Biochemist: The target is a bacterial integron gene cassette protein: MSEYKFTQYFENDVLLKRPYLKKEWCIRVIQNPLKCEPQENNRFRFWGIIPEFDNKILRVITLENKTTIHNAFPDRRFKL

The starting binder is an antibody Fv, numbered sequentially along each chain: VH: EVQLVESGGGLVQPGGSLRLSCAASEFTIKKAFMSWVRQAPGKGLEWVSVIVSDDIILYADSVKGRFTISRDSSKNTLYLQMNSLRAEDTAVYYCARGDVYRGFDYWGQGTLVTVSS VL: DIQMTQPPSPLFASVGDRVTITCRASQSIFYNLAWYQQKPGKAPKLLIYKASTLQSGVPSRFSGSGSETEFTLTISSLQPDDFATYYCQQVGVRSPTFGQGTKVEIK

Structure prediction before any mutation:
């Protein structure tokens, strides 16, 4: 069973800025992404569709292990 | 009750083209994830393509560059344009509705495409 | 791509039997798995999604279990209507894939 964690930044900043976000959405995106790629600082970014949120694309950013969520936000500019 | 009705199948020579249609009722096709799934005679199921939005369209590697999925929201109809057809494209083609978490909850009856010299 | 493997067909059974069909994923798909029933000349019918959630209208004798790479469809007491081919599917927008199917035939 995969364990998912959230950084203090996610808990104390991201969720306060974006109270509509659900932690379960972030996990679903990581498990079934449209796209995943590395980014700076040994992090990974994932994109996925959130049906409950008008099929908006959510970008989810994890630490190197791909299971510790650091950031998430709607990404209107995402193209495959 | 949700209904999906495919049409446009038939016999075509290799290298030919066909356009499949799928008319949807009892739901708005623009708000749904719509797929084509095919089944060669006596074989299993093979996903072909999905349209999630006008900006998010995916294809199986076996059909990329040859097949184009599209929809017409005013007619509530899904399409599959099939070009450069090959014998291995011979199959019953199903139109299916689904979301990323449930798989395909509604299927049409299928339309047969036969690619033969 | 993720490959889905089902045991060789056919699986022979009698009415009343407990039938178990397995499905293995080549890598973890967590619980993102669906099961379908298909009869000759008909479209597939969704039975189970998210590995264990029963689709509306599907008899309770059908159940699903498993996660990660190993999954099981169980028919608790096989009925005449249950002789069919069963497919597992990795669910997702990116490269959904099906197992090759397991045909349940009368013994």
């Amino acid at each position: 069973m995969s364990e998912y964690k959230f950084t203090q930044y996610f808990e104390n900043d991201v969720l306060l800025k974006r109270p509509y976000l659900k932690k379960e959405w972030c996990i679903r995106v990581i498990q079934n992404p449209l796209k995943c790629e590395p980014q700076e600082n040994n992090r990974f970014r994932f994109w996925g569709i959130i049906p409950e949120f008008d099929n908006k694309i959510l970008r989810v950013i994890t630490l190197e292990n791909k299971t510790t969520i650091h950031n998430a936000f709607p990404d209107r500019r995402f193209k495959l | 009750e949700v209904q999906l009705v495919e049409s446009g199948g038939g016999l075509v020579q290799p290298g030919g083209s066909l356009r499949l249609s799928c008319a949807a009722s009892e739901f708005t096709i623009k708000k749904a994830f719509m797929s084509w799934v095919r089944q060669a005679p006596g074989k299993g199921l093979e996903w072909v393509s999905v349209i999630v939005s006008d900006d998010i369209i995916l294809y199986a590697d076996s059909v990329k560059g040859r097949f184009t999925i599209s929809r017409d929201s005013s007619k509530n109809t899904l399409y599959l344009q099939m070009n450069s057809l090959r014998a291995e494209d011979t199959a019953v083609y199903y139109c299916a509705r689904g979301d990323v978490y449930r798989g395909f909850d509604y299927w049409g009856q299928g339309t047969l495409v036969t690619v033969s010299s | 791509d993720i490959q889905m493997t089902q045991p060789p067909s056919p699986l022979f059974a009698s009415v009343g039997d407990r039938v178990t069909i397995t499905c293995r994923a080549s890598q973890s798909i967590f619980y993102n798995l669906a099961w379908y029933q298909q009869k000759p000349g008909k479209a597939p019918k969704l039975l189970i999604y998210k590995a264990s959630t029963l689709q509306s209208g599907v008899p309770s004798r059908f159940s699903g279990s498993g996660s990660e790479t190993e999954f099981t469809l169980t028919i608790s007491s096989l009925q005449p209507d249950d002789f069919a081919t069963y497919y597992c599917q990795q669910v997702g927008v990116r490269s959904p894939t099906f197992g090759q199917g397991t045909k349940v035939e009368i013994k």

Where does it sit?

Structural biologist: Over the target's helical Arg28 and Gln31, strand residues Leu34, Ile49 and Ile57, and loop residues including Asn32, Pro51 and Leu80. All structures and binding effects here are inferred by computation, not observed.

Biochemist: The first variant has heavy-chain Val100→Ile and Tyr101→Phe, with light-chain Phe30→Leu and Asn32→Asp. Val100's backbone hydrogen-bonds to target Asn32, while Tyr101 contacts target Arg28, Pro51 and Ile49's backbone. The light-chain pair lies by target Gln31. Is it a better binder?

Structural biologist: No, it is predicted to be far poorer. No reliable pose emerges, and no single change can be blamed.

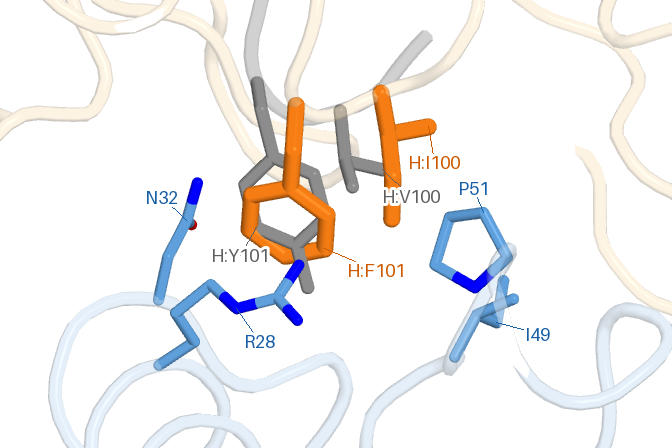
Heavy-chain Tyr101→Phe and Val100→Ile near target Arg28, Asn32, Ile49 and Pro51, with old side chains gray, new ones orange and target residues blue. These views use one predicted model apiece and draw its polar contacts as dashes; the description keeps to bonds found in a majority of the models.

Biochemist: Take heavy-chain Phe33→Met, Gly98→Ser and Arg102→Tyr, with light-chain Val91→Asn. Phe33 rests on target Ile49 and Asn55, Val91's backbone bonds to target Asn32, and the others lack steady contacts. Is binding gained or reduced?

Structural biologist: Gained, greatly, in the prediction, so this becomes the baseline. Met33 only grazes those partners, and Asn91 keeps the bond. Heavy-chain Val100 now packs against target Ile49 and Pro51, and light-chain Val93's backbone bonds to target Asn32. The loops may seat better, though the credit is shared.

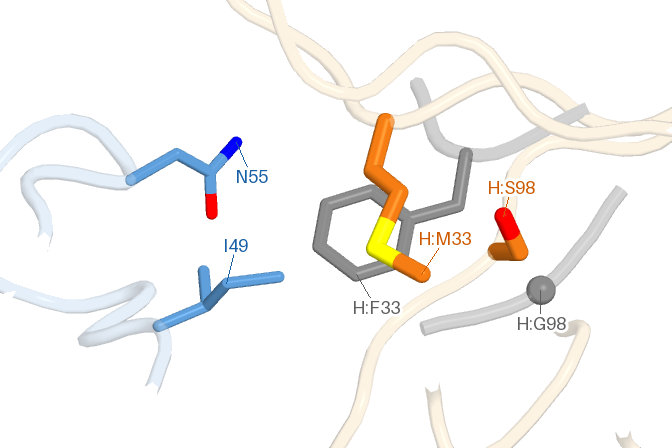
Heavy-chain Phe33→Met and Gly98→Ser, with target Ile49 and Asn55.

Biochemist: Would heavy-chain Ile29→Leu and Met33→Pro, with light-chain Asn32→Gly and Asn91→Val, destabilise the complex? Ile29 has no steady contact and Met33 very little. Light-chain Asn32 bonds to target Gln31's backbone, and Asn91 to target Asn32.

Structural biologist: Yes, severe destabilisation is predicted, with no dependable pose. Proline restricts a backbone and glycine loosens it, so distorted loops are one possibility.

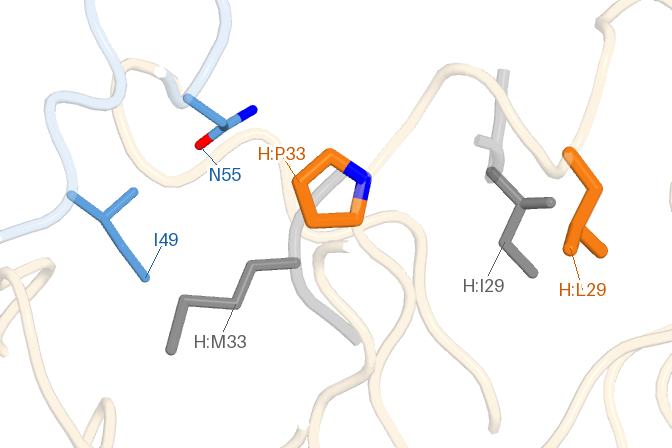
Heavy-chain Met33→Pro and Ile29→Leu, with target Ile49 and Asn55.

Biochemist: What's the verdict on heavy-chain Asp55→Ser with light-chain Tyr31→Ser? Asp55 forms a salt bridge with target Lys79, and Tyr31 has no stable contact.

Structural biologist: Favorable: stronger predicted binding, and a new baseline. Neither serine steadily touches the target, while light-chain Val93 trades packing on target Ile49 for target Asn32. The salt bridge seems dispensable, but the contacts don't explain the gain.

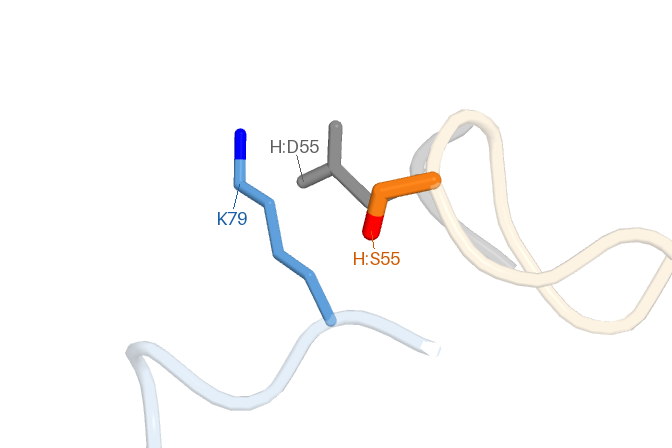
Heavy-chain Asp55→Ser, with target Lys79.

Biochemist: Do heavy-chain Leu58→Tyr and Val100→Pro make a better binder? Leu58 lies against target Leu80. Val100 packs on target Ile49 and Pro51 and bonds to target Asn32.

Structural biologist: No, a far poorer one by prediction, without a credible pose. Proline lacks a backbone NH and could bend CDR-H3, or tyrosine could crowd Leu80.

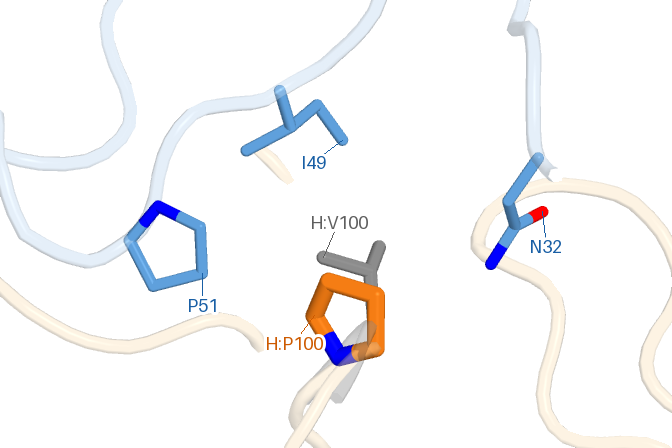
Heavy-chain Val100→Pro laid onto the earlier pose, with target Asn32, Ile49 and Pro51.

Biochemist: Consider heavy-chain Leu58→Phe with light-chain Phe30→His, Asn32→Ala and Pro96→Thr. Leu58 meets target Leu80, Phe30 and light-chain Asn32 engage target Gln31, and Pro96 has no steady partner. Is binding gained or reduced?

Structural biologist: Sharply reduced in the model. Phe58 reaches target Leu34 as well as Leu80, and His30 still meets Gln31. But Ala32 cannot make the side-chain hydrogen bond, and heavy-chain Val100 loses its bond and its Pro51 contact. Those losses may outweigh the added packing.

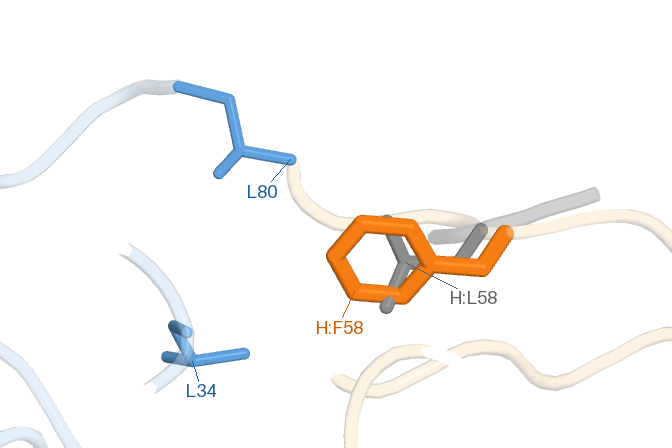
Heavy-chain Leu58→Phe, with target Leu34 and Leu80.

Biochemist: Would light-chain Asn91→Val alone destabilise the complex? Asn91's backbone bonds to target Asn32.

Structural biologist: Yes, the complex is expected to be much less stable. Valine keeps that bond, but light-chain Asn32 loses its bond to target Gln31, and light-chain Val93 lets go of target Asn32. Asn91 probably organises its neighbours, which suggests it contributed to the earlier gain.

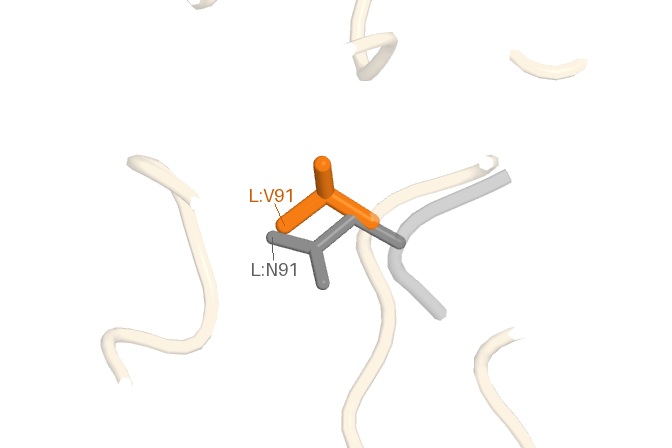
Light-chain Asn91→Val, with no target residue close enough to draw.

Biochemist: What's the verdict on light-chain Phe30→Thr and Asn32→Glu? Phe30 packs against target Gln31, and light-chain Asn32 bonds to its backbone.

Structural biologist: Unfavorable: much weaker predicted binding, and no trustworthy pose. Threonine offers less surface, and glutamate cannot donate a hydrogen bond as an amide does, so either could loosen the hold on Gln31.

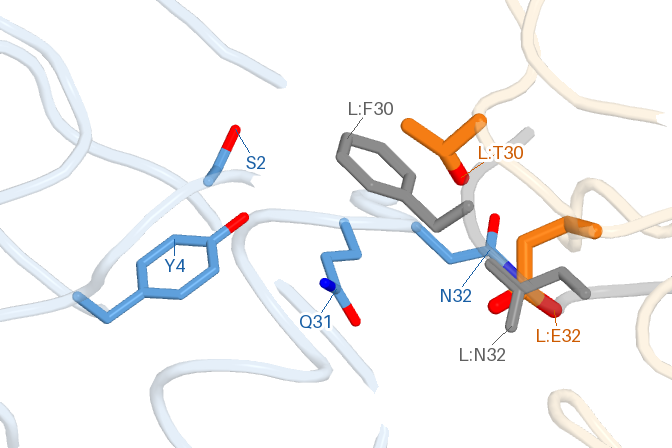
Light-chain Phe30→Thr and Asn32→Glu, with target Ser2, Tyr4, Gln31 and Asn32.

Biochemist: Is the binder better with heavy-chain Ala32→Thr, Ile56→Lys, Leu58→Phe and Tyr101→Phe? On the target, Ala32 brushes Asn55, Ile56 meets Leu34 and Ile57, Leu58 meets Leu80, and Tyr101 meets Arg28.

Structural biologist: No, it is predicted to be far poorer, and its placement is uncertain. Putting lysine's charge against a hydrophobic patch is a plausible cause, though not an isolated one.

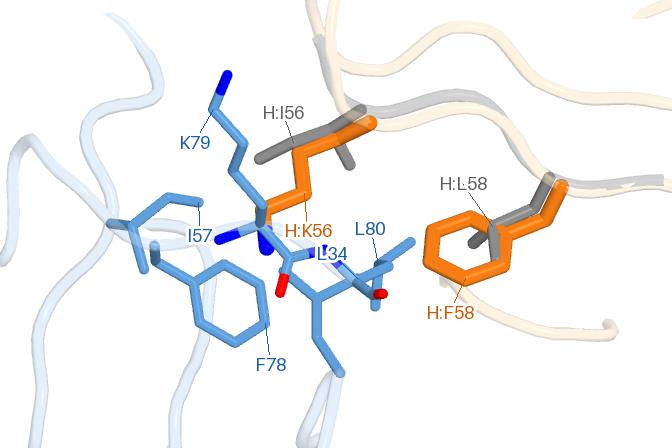
Heavy-chain Ile56→Lys and Leu58→Phe laid onto the earlier pose, with target Leu34, Ile57, Phe78, Lys79 and Leu80.

Biochemist: Is binding gained or reduced with heavy-chain Leu58→Val and Val100→Trp? Leu58 contacts target Leu80, and Val100 contacts target Asn32, Ile49 and Pro51.

Structural biologist: Reduced, according to the prediction. The shorter Val58 hardly reaches Leu80. Trp100 still packs on Ile49 and Pro51 but loses the backbone bond, and heavy-chain Asp99 leaves Pro51, perhaps because the large ring shifts the loop.

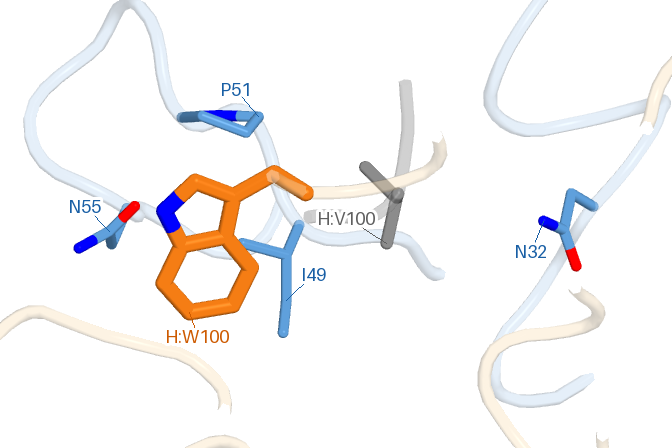
Heavy-chain Val100→Trp, with target Asn32, Ile49, Pro51 and Asn55.

Biochemist: Would light-chain Val93→Lys destabilise the complex? Val93 packs against target Asn32 and Leu34, and its backbone bonds to the former.

Structural biologist: Yes, heavily, by prediction, leaving no convincing pose. This spot probably suits a compact nonpolar side chain, and lysine is long and charged.

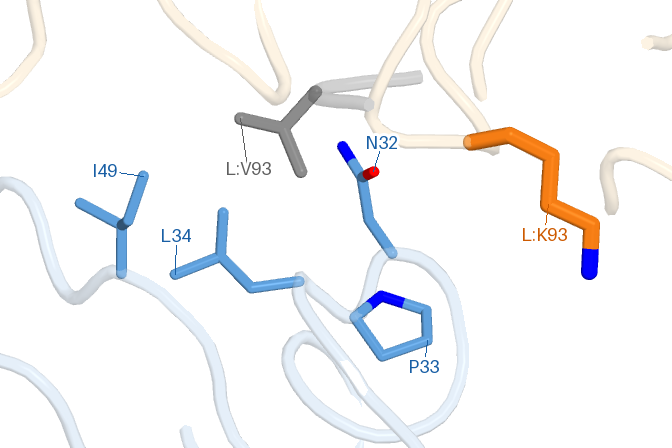
Light-chain Val93→Lys laid onto the earlier pose, with target Asn32, Pro33, Leu34 and Ile49.

Biochemist: What's the verdict on light-chain Lys50→Arg? This CDR-L2 lysine has no lasting target contact.

Structural biologist: Favorable: stronger computed binding, and it becomes the baseline. Arginine just reaches target Gln31, and heavy-chain Ile56 shifts from target Leu34 to Phe78. The broader guanidinium group may help, but so faint a contact explains little.

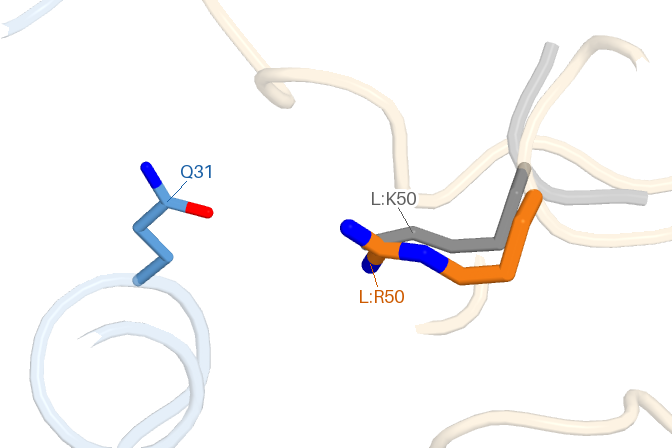
Light-chain Lys50→Arg, with target Gln31.

Biochemist: Does light-chain Val93→Tyr give a better binder? The valine still sits against target Asn32 and Leu34, with its backbone bond.

Structural biologist: No, the prediction is far poorer. Tyrosine adds contact with target Pro33 and Ile49, even bonding to Ile49's backbone. Yet the bond to target Asn32 goes, and heavy-chain Val100 loses Ile49 and Pro51. The ring seems to displace better contacts, again suggesting a need for compactness.

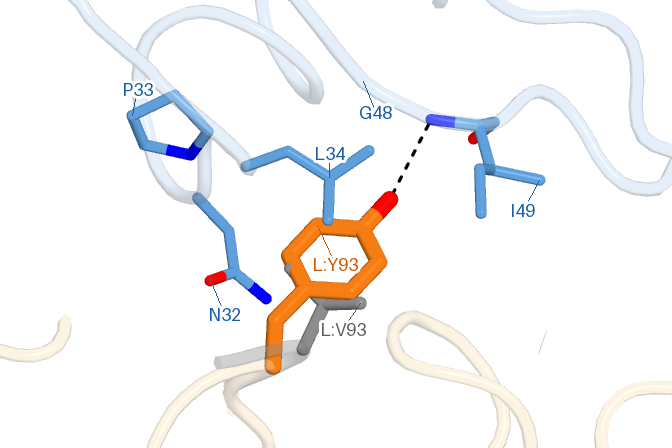
Light-chain Val93→Tyr, with target Asn32, Pro33, Leu34 and Ile49.

Biochemist: Is binding gained or reduced with light-chain Gly92→Gln? The glycine only skims target Asn32.

Structural biologist: Predicted binding is greatly reduced, with no reliable pose. Both flanking residues bond to target Asn32 through their backbones, so this turn may need glycine's flexibility or simply lack room for a side chain.

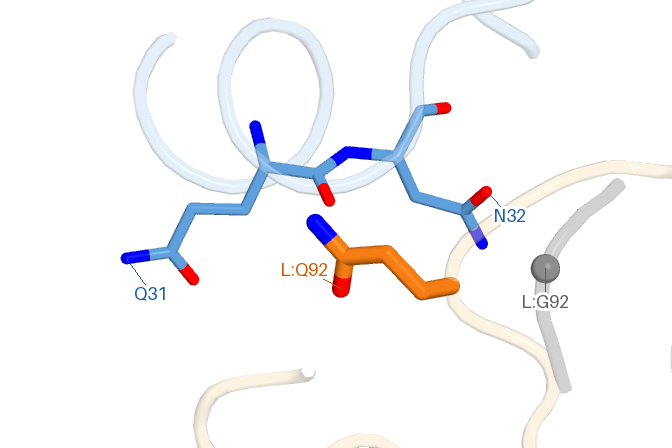
Light-chain Gly92→Gln laid onto the earlier pose, with target Gln31 and Asn32.

Biochemist: Would heavy-chain Tyr101→Phe alone destabilise the complex? The tyrosine lies against target Arg28.

Structural biologist: No, predicted stability stays about the same, and the baseline stands. Phenylalanine keeps the Arg28 contact, so the hydroxyl seems unnecessary here. The earlier variants containing this change probably suffered from their other changes.

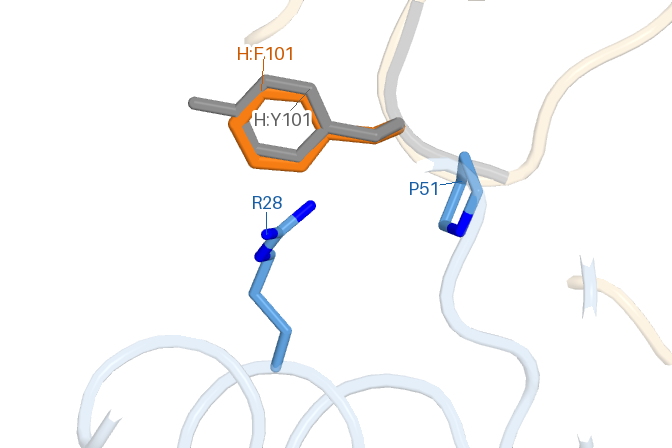
Heavy-chain Tyr101→Phe, with target Arg28 and Pro51.

Biochemist: What's the verdict on light-chain Phe30→Ser? The ring packs against target Gln31.

Structural biologist: Unfavorable: far weaker modelled binding. Serine still touches Gln31, but presumably cannot replace the broad nonpolar face. That fits the variants carrying leucine, histidine or threonine here.

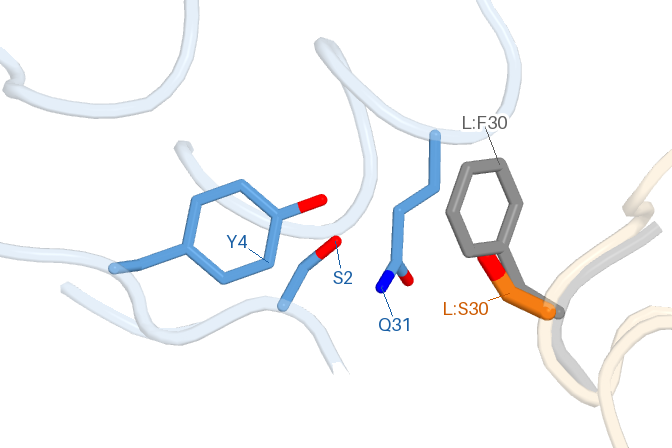
Light-chain Phe30→Ser, with target Ser2, Tyr4 and Gln31.

Biochemist: Which design is best overall?

Structural biologist: The baseline carrying heavy-chain Phe33→Met, Asp55→Ser, Gly98→Ser and Arg102→Tyr, with light-chain Tyr31→Ser, Lys50→Arg and Val91→Asn. It has a confidently modelled interface and is predicted to bind far better than the start: VH: EVQLVESGGGLVQPGGSLRLSCAASEFTIKKAMMSWVRQAPGKGLEWVSVIVSDSIILYADSVKGRFTISRDSSKNTLYLQMNSLRAEDTAVYYCARSDVYYGFDYWGQGTLVTVSS VL: DIQMTQPPSPLFASVGDRVTITCRASQSIFSNLAWYQQKPGKAPKLLIYRASTLQSGVPSRFSGSGSETEFTLTISSLQPDDFATYYCQQNGVRSPTFGQGTKVEIK

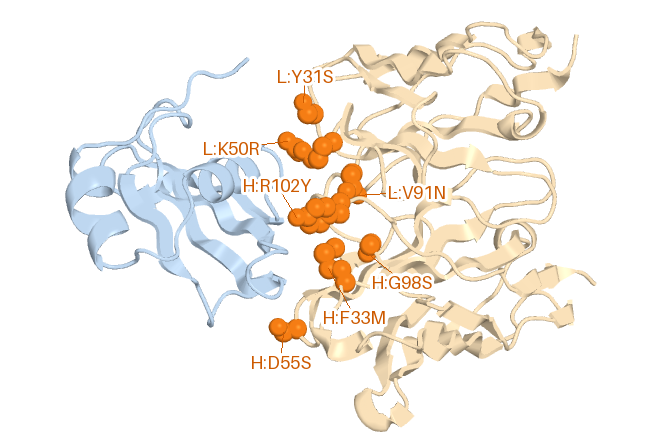
The final complex, with the target pale blue, the binder pale orange and side chains differing from the start as orange spheres.

Biochemist: So what does this target want from a binder?

Structural biologist: The predictions favor a close hold on target Gln31, Asn32 and Leu34. On the light chain, that means Phe30's ring, Asn91's amide, Gly92 and a compact Val93, with Arg94 against Leu34 and arginine over lysine at 50. Light-chain Asn32 supplies a hydrogen bond and seems worth keeping, though it is never changed alone.

On the heavy chain, they favor an aromatic ring at 101 against target Arg28. The best design also has Val100 on target Ile49 and Pro51, Tyr102 bonding to target Glu52, and aliphatic Ile56 and Leu58 on the patch around target Leu80, though the evidence for these comes from combined changes.

Avoid long or bulky side chains at light-chain 92 and 93, a small one at light-chain 30, and valine at light-chain 91. Be wary of proline or new charges at contact positions, and of extra packing that costs the backbone bonds to target Asn32.